Student: The target is a GntR-family transcriptional regulator from Alphaproteobacteria: METINRTSAEPYYLQLARILENQIKSGKFKAGDRVPGETELCRSFDLARSTVRETLRALEQQRLIRMVPRRGAYVNDPNDNQWKLQVTQGFLETEAHSPDRSIDTAVIQSGFEPLPSFASKALGLNDGERGFVLERVRHIDGKAAMHSTNYLPADVGAVLIGKPVLEGKASLNQTLRQAGFSIFAARREVAAIAAPADTAKELGLARGAPVLLIQSTSRGEDGRPFDFYRSFVRSDVVTISVDAEAHGEPARGDA

The starting binder is a nanobody: EVQLVESGGRLVRTGGSLRLSCAASGLTSDSYVMSWFRQAPGKEREVVADISMKFGTTWHADFVKGRFTISRDNAKNTVYLQMNSLKPEDTAVYYCARRDLRGSGYYDHWGQGTQVTVSS

A model of the two together, with the target as the first chain:
């Protein structure tokens, strides 16, 4: 049984955060469970309210819990089918580290070809310039979830040759990162549309069924676009999410 | 089975024009690239132009840009190479080839070739 070590130099709120983190990781608190409230934690650990509040804030910053106004703190589900657009990681990269989830990727086509105009424009390439096209369909727990196509400049696409990503067995973003193409910035746009015929066919949808279209252009540190994609997403299978926080506020000197 | 048959190669004068055809049969999808290659005597085979059958987008090698145009007629399953402003260095056997994007990504079918000769 873990307790607060009051003779340690480690701040009490960090000790309590580790205790609660261990209880979450061990499964004592499951996804969706309510974490004990401030009053209970204060009493159980003989700690000041400010210490307990700081503990819960630290766990929320680590994404281990979420604070629900008027309801309390709840354990996050690390296996939820959520595509978080505010991070540089892609959907598969995030979900590939979730052992309770079956994600199957089928590569529909891959290879070099003259890029369509919308892709060459997004990548800052000449019209008809050859690039690498990677088309994939992903299933989550047997359900068709998304139909995605990535368009890459030819030199970027060349690093994929012979890699497991072309067999649907690896993350594209991770493969590109290992070859020196890391996302420094990305612009992502979401729209609701009627599924194109090929998407409806690949996802097992009625013609014209609603899907979310996510378009993204990723750039490296040098500002060069190196990955443009279109993903057609079944919103009944995958939730698109953004966690909004007050990040990057200047430090304020309290008097 | 996929078969590719080129036609249209002949002798032309410098500055002349010629259209090559590649008739394809046995195709089951549009997930492939059709390419024109050429091979001059004693030289390596080189790609001249590509067309994405899915997107219809074309690419041309720099040495033929502005002079050659790849195109297609999907109803006839035929790919063309329009060759204008021909030069003696364009003399070669011209091949069409298919690269299947749903498979290995290699050129898996080749035509037998058609001879183009450009005289001064």
């Amino acid at each position: 049984m873990e307790t607060i070590n009051r003779t340690s130099a480690e701040p009490y709120y960090l000790q309590l955060a580790r205790i609660l983190e261990n209880q979450i990781k061990s499964g004592k608190f499951k996804a969706g469970d309510r974490v004990p409230g401030e009053t209970e934690l204060c009493r159980s650990f003989d700690l000041a309210r400010s210490t307990v509040r700081e503990t819960l804030r630290a766990l929320e910053q680590q994404r281990l819990i979420r604070m629900v106004p008027r309801r309390g703190a709840y354990v996050n589900d690390p296996n939820d089918n959520q595509w978080k657009l505010q991070v540089t990681q892609g959907f598969l990269e995030t979900e590939a580290h979730s052992p309770d989830r079956s994600i199957d990727t089928a590569v529909i086509q891959s290879g070099f070809e003259p890029l369509p105009s919308f892709a060459s424009k997004a990548l800052g390439l000449n019209d008809g310039e050859r690039g690498f096209v990677l088309e994939r369909v992903r299933h989550i727990d047997g359900k068709a979830a998304m139909h995605s196509t990535n368009y890459l400049p030819a030199d970027v696409g060349a690093v994929l040759i012979g890699k497991p990503v072309l067999e649907g067995k690896a993350s594209l973003n991770q493969t590109l990162r290992q070859a020196g193409f890391s996302i420094f910035a990305a612009r992502r746009e979401v729209a609701a549309i009627a599924a194109p015929a090929d998407t409806a066919k690949e996802l097992g949808l009625a013609r014209g069924a609603p899907v979310l279209l996510i378009q993204s252009t990723s750039r490296g540190e040098d500002g060069r676009p190196f990955d443009f994609y279109r993903s057609f997403v079944r919103s009944d299978v995958v939730t698109i999410s953004v966690d909004a926080e007050a990040h990057g506020e200047p430090a304020r000197g309290d008097a | 089975e996929v078969q590719l048959v080129e036609s249209g190669g002949r002798l032309v004068r410098t500055g002349g024009s010629l259209r090559l055809s590649c008739a394809a049969s046995g195709l089951t999808s549009d997930s492939y690239v059709m390419s024109w290659f050429r091979q001059a005597p004693g030289k390596e085979r080189e790609v001249v132009a590509d067309i994405s059958m899915k997107f219809g987008t074309t690419w041309h090698a720099d040495f033929v840009k502005g002079r050659f145009t790849i195109s297609r007629d999907n109803a006839k399953n035929t790919v063309y190479l329009q060759m204008n402003s021909l030069k003696p260095e364009d003399t070669a056997v011209y091949y069409c080839a298919r690269r299947d994007l749903r498979g290995s990504g290699y050129y898996d079918h080749w035509g037998q070739g058609t001879q183009v000769t450009v005289s001064s």

Where do they meet?

Tutor: Mainly along target residues I108 to P116, with R130, E135 and Y151 nearby. Every structure and binding effect here is inferred by computation, not observed. Numbering is sequential along each chain, with no antibody scheme.

Student: Each step makes swaps in the incumbent, the best binder so far. What about V33R, F55L and L101N together?

Tutor: V33 touches target E113, and F55 rests against target E113, P116 and Y151. L101 lies on target Q109 and G111, with a backbone hydrogen bond to S110. The variant ranks far worse and has no reliable pose. Lost nonpolar packing may be responsible, but no single swap can be blamed.

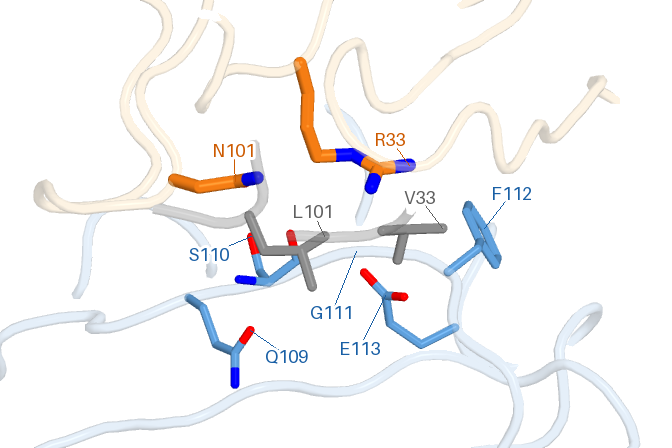
L101N and V33R near target Q109 to E113, with old side chains gray, new ones orange and target residues blue. These views use one predicted model apiece and draw its polar contacts as dashes; some don't hold up in repeat predictions, and the text doesn't count them.

Student: What does K54R do?

Tutor: K54, in CDR2, forms a salt bridge with target E135. Predicted affinity is higher, making this the incumbent. R54 keeps that bridge, adds one to target E113 and hydrogen-bonds to target Q109, as binder S31 now does too. Arginine's broad charged group probably reaches more partners than lysine's amine.

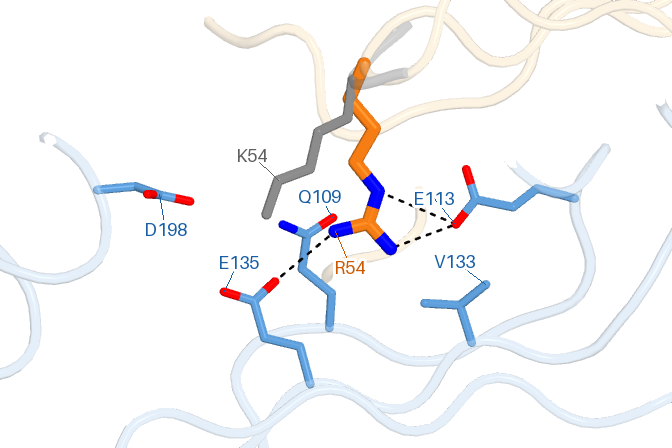
K54R among target Q109, E113, V133, E135 and D198.

Student: And T57I?

Tutor: T57, in CDR2, sits against target P114 and L115 and hydrogen-bonds to their backbone. The swap is predicted to be very harmful. No dependable pose emerges, but isoleucine lacks the hydroxyl that those bonds likely need.

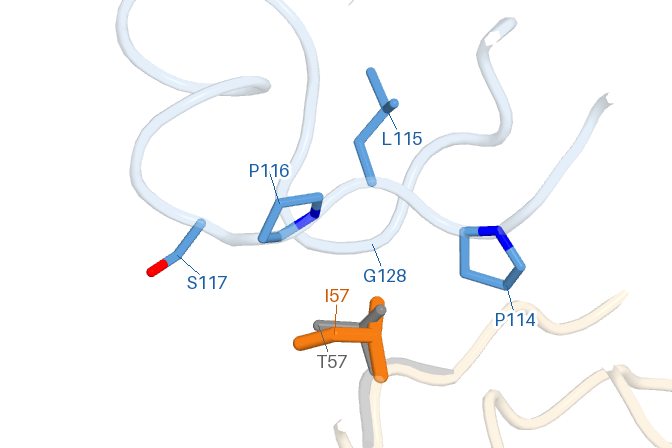
T57I overlaid on the earlier pose, by target P114 to S117 and G128.

Student: How about V33G, S52M and T58Q?

Tutor: V33 touches target E113, S52 hydrogen-bonds to it, and T58 only grazes target P114 and G128. The result is a large predicted loss, with the binder's placement uncertain. Disturbing both partners of E113 is a plausible cause, though the effects cannot be separated.

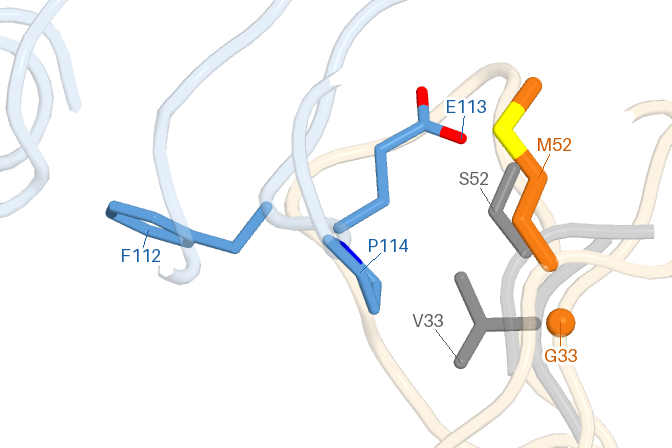
S52M and V33G overlaid on the earlier pose, beside target F112, E113 and P114.

Student: What happens with S52D alone?

Tutor: This CDR2 serine hydrogen-bonds to target E113. Replacing it with aspartate is expected to reduce affinity sharply. The pose is unresolved, but a carboxylate would presumably repel the glutamate where a hydroxyl can donate a bond.

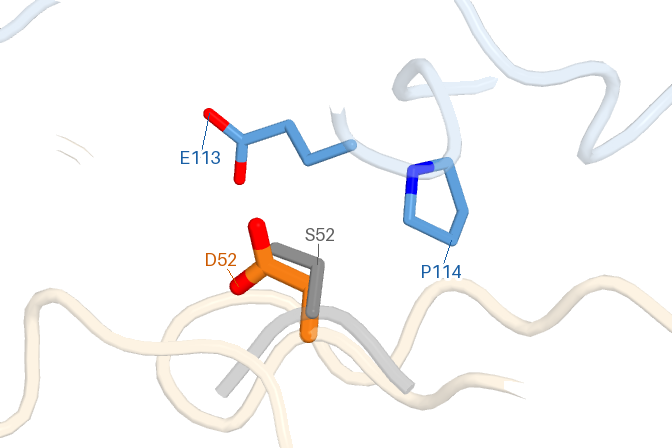
S52D overlaid on the earlier pose, next to target E113 and P114.

Student: And S31R, in CDR1?

Tutor: S31 hydrogen-bonds to target Q109. The variant ranks better and becomes the incumbent. R31 lies along target I108 and Q109 and forms a salt bridge with E135, while binder R54 loses its bridge to target E113. Another long, positive side chain seems to suit this acidic patch.

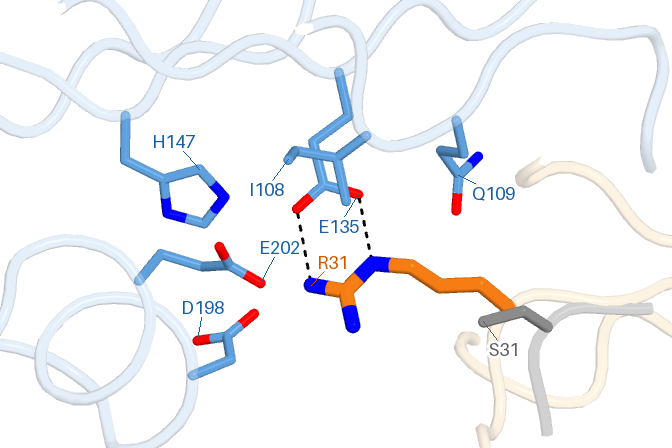
S31R with target I108, Q109, E135, H147, D198 and E202.

Student: What about W59D?

Tutor: W59, in CDR2, leans on target P114 and R130. Predicted affinity is lower. D59 touches only P114 and forms no salt bridge with R130, which suggests that the broad ring serves better here than a short side chain of opposite charge.

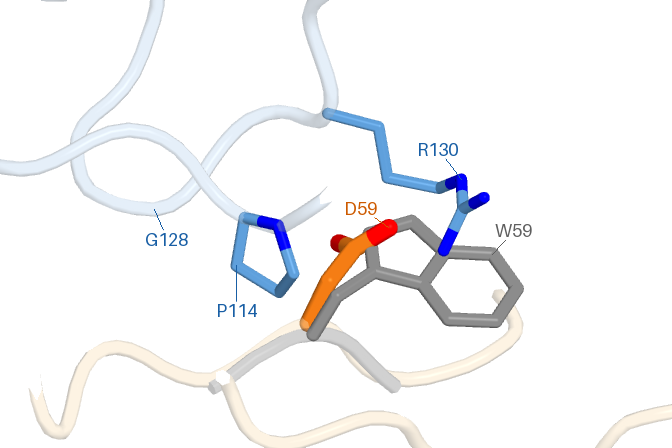
W59D near target P114, G128 and R130.

Student: How do D50S, R54P and L101P fare?

Tutor: D50 touches target P114 and pairs with R130, R54 pairs with target E135 and D198, and L101 holds target Q109 to G111, including the backbone bond. This step ranks far worse and yields no trustworthy pose. The salt bridges would go, and proline has no backbone NH to donate, so any of the three could contribute.

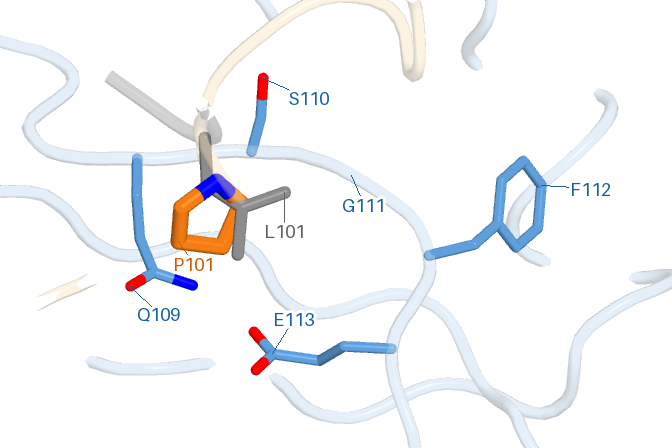
L101P overlaid on the earlier pose, along target Q109 to E113.

Student: What does T57S do?

Tutor: T57 touches target P114, L115 and P116, bonding to the backbone of the first two. Serine is predicted to be helpful and joins the incumbent. S57 keeps only the bond and contact with P114. Binder R31 and S52 also lose their packing against target I108 and E113, respectively. These reduced contacts don't explain the gain, though a hydroxyl may fit more easily without threonine's methyl.

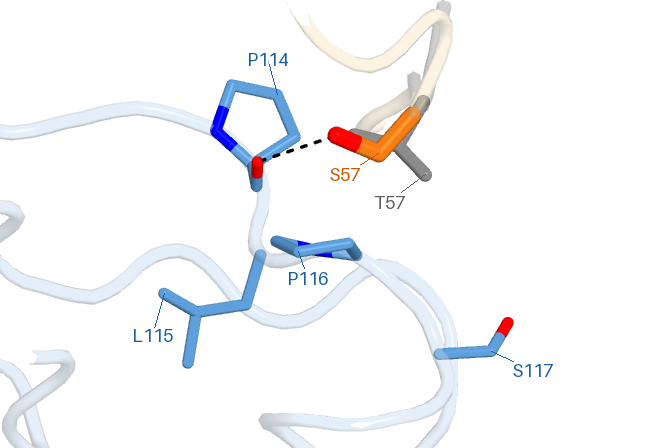
T57S beside target P114, L115, P116 and S117.

Student: And G103R, in CDR3?

Tutor: G103 has no lasting contact with the target. The swap is predicted to be harmless but no help, so the incumbent stays. The arginine finds no steady partner either.

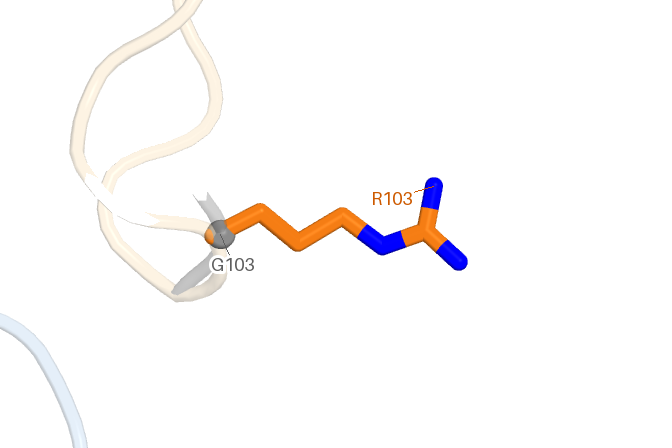
G103R, with no target residue near enough to draw.

Student: What about its neighbor, S104G?

Tutor: S104 also sits off the interface. Predicted affinity is about the same, and the swap is not kept. Glycine likewise stays unengaged, which probably explains the indifference.

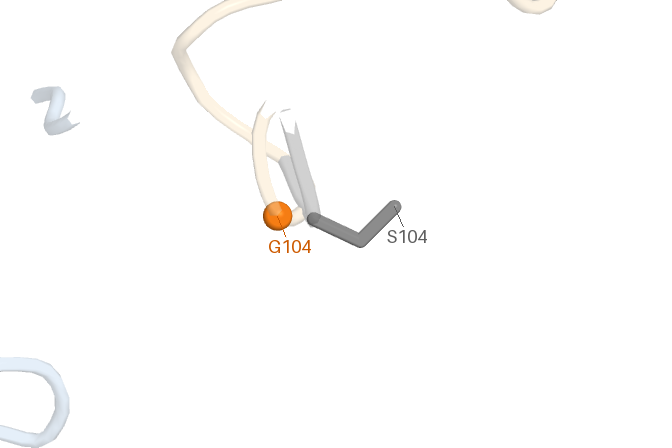
S104G, with the old binder overlaid on the new pose and no target residue in drawing range.

Student: How does S57V compare?

Tutor: S57 touches target P114 and bonds to its backbone. Valine ranks worse. It contacts target P114 and L115 without the hydrogen bond. Other contacts shift both ways: binder R31, for instance, regains target I108 but loses a bridge to D198. Taken with isoleucine's result, this suggests that the hydroxyl matters at position 57.

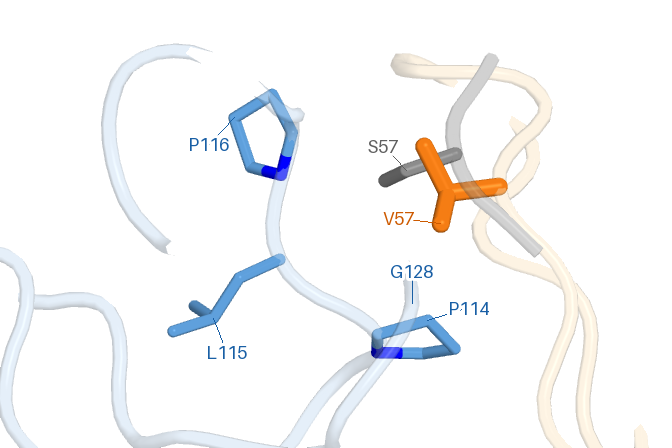
S57V near target P114, L115, P116 and G128.

Student: And G56D?

Tutor: G56, in CDR2, makes no persistent target contact. The ranking is essentially unchanged, and the incumbent stands. D56 makes none either, so its charge apparently matters little.

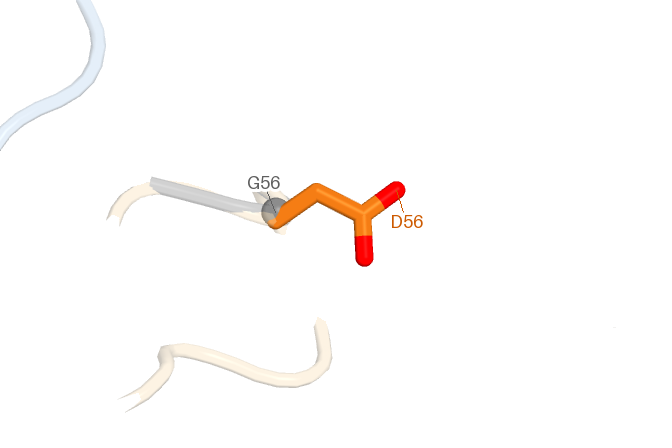
G56D, with no target residue close enough to show.

Student: What comes of S52Y?

Tutor: S52 still hydrogen-bonds to target E113. Predicted affinity is far lower with tyrosine. Y52 rests on E113 but bonds to target Q109 instead, while binder F55 leaves target E113, V133 and Y151 for F118. The bulky ring probably dislodges its neighbor.

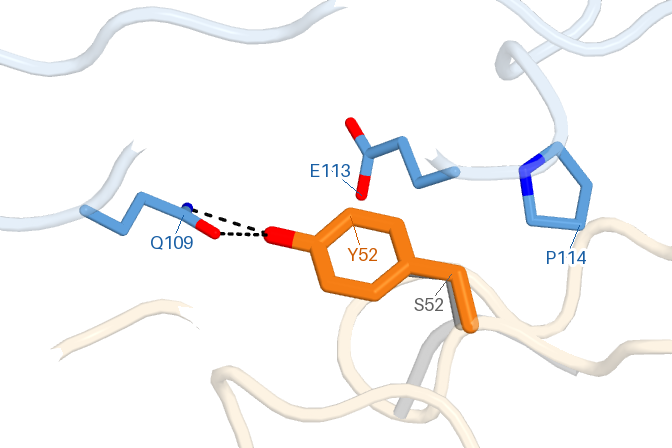
S52Y with target Q109, E113 and P114.

Student: What about D30N, M53G and R99K?

Tutor: D30 and M53 have no stable target partners, while R99, in CDR3, hydrogen-bonds to the backbone of target F112. Together the swaps are expected to enhance affinity, and all are kept. K99 makes the same bond, and N30 and G53 remain unengaged. The contacts don't explain the gain, and no single swap can take the credit.

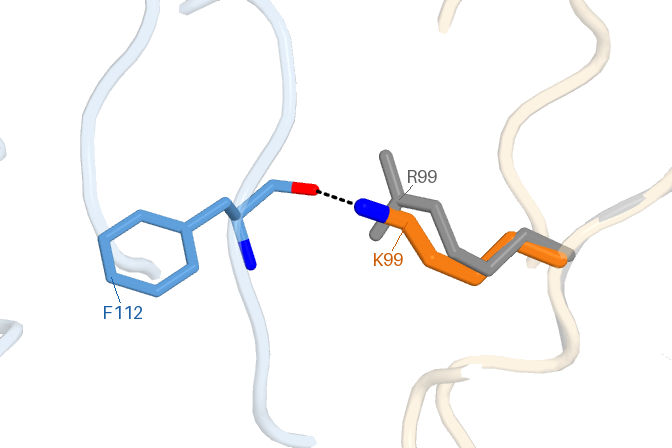
R99K beside target F112.

Student: Which design is best overall?

Tutor: The one carrying D30N, S31R, M53G, K54R, T57S and R99K. It ranks far better than the start, and its interface is confidently predicted. Its sequence is: EVQLVESGGRLVRTGGSLRLSCAASGLTSNRYVMSWFRQAPGKEREVVADISGRFGSTWHADFVKGRFTISRDNAKNTVYLQMNSLKPEDTAVYYCARKDLRGSGYYDHWGQGTQVTVSS

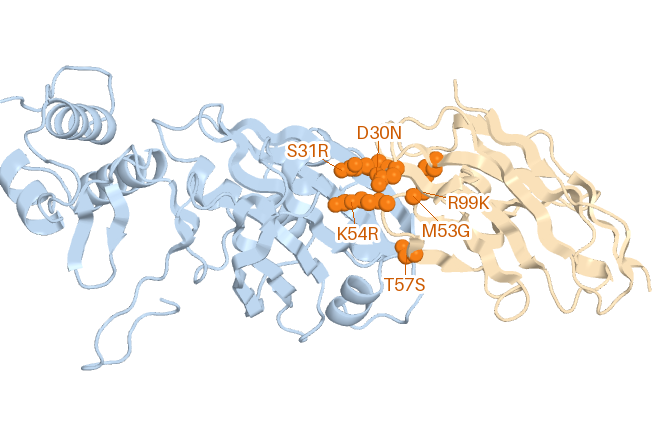
The final complex, with the target pale blue, the binder pale orange and side chains that differ from the start as orange spheres.

Student: So what does this target want from a binder?

Tutor: The predictions favor arginines at binder positions 31 and 54, facing the target's acidic E135, D198 and E202. They favor small hydroxyl side chains at 52 and 57, bonding to target E113 and the P114 backbone, and tryptophan over aspartate at 59, against target P114 and R130.

The best model also keeps nonpolar V33, F55 and L101 around target E113, D50 paired with target R130, and K99 bonded to the backbone of target F112. These positions change only in combinations, so their individual needs are less certain.

The swaps tried at 56, 103 and 104 make little predicted difference. The predictions argue against acid or bulk at 52, branched nonpolar side chains at 57, and combinations that strip several established contacts at once.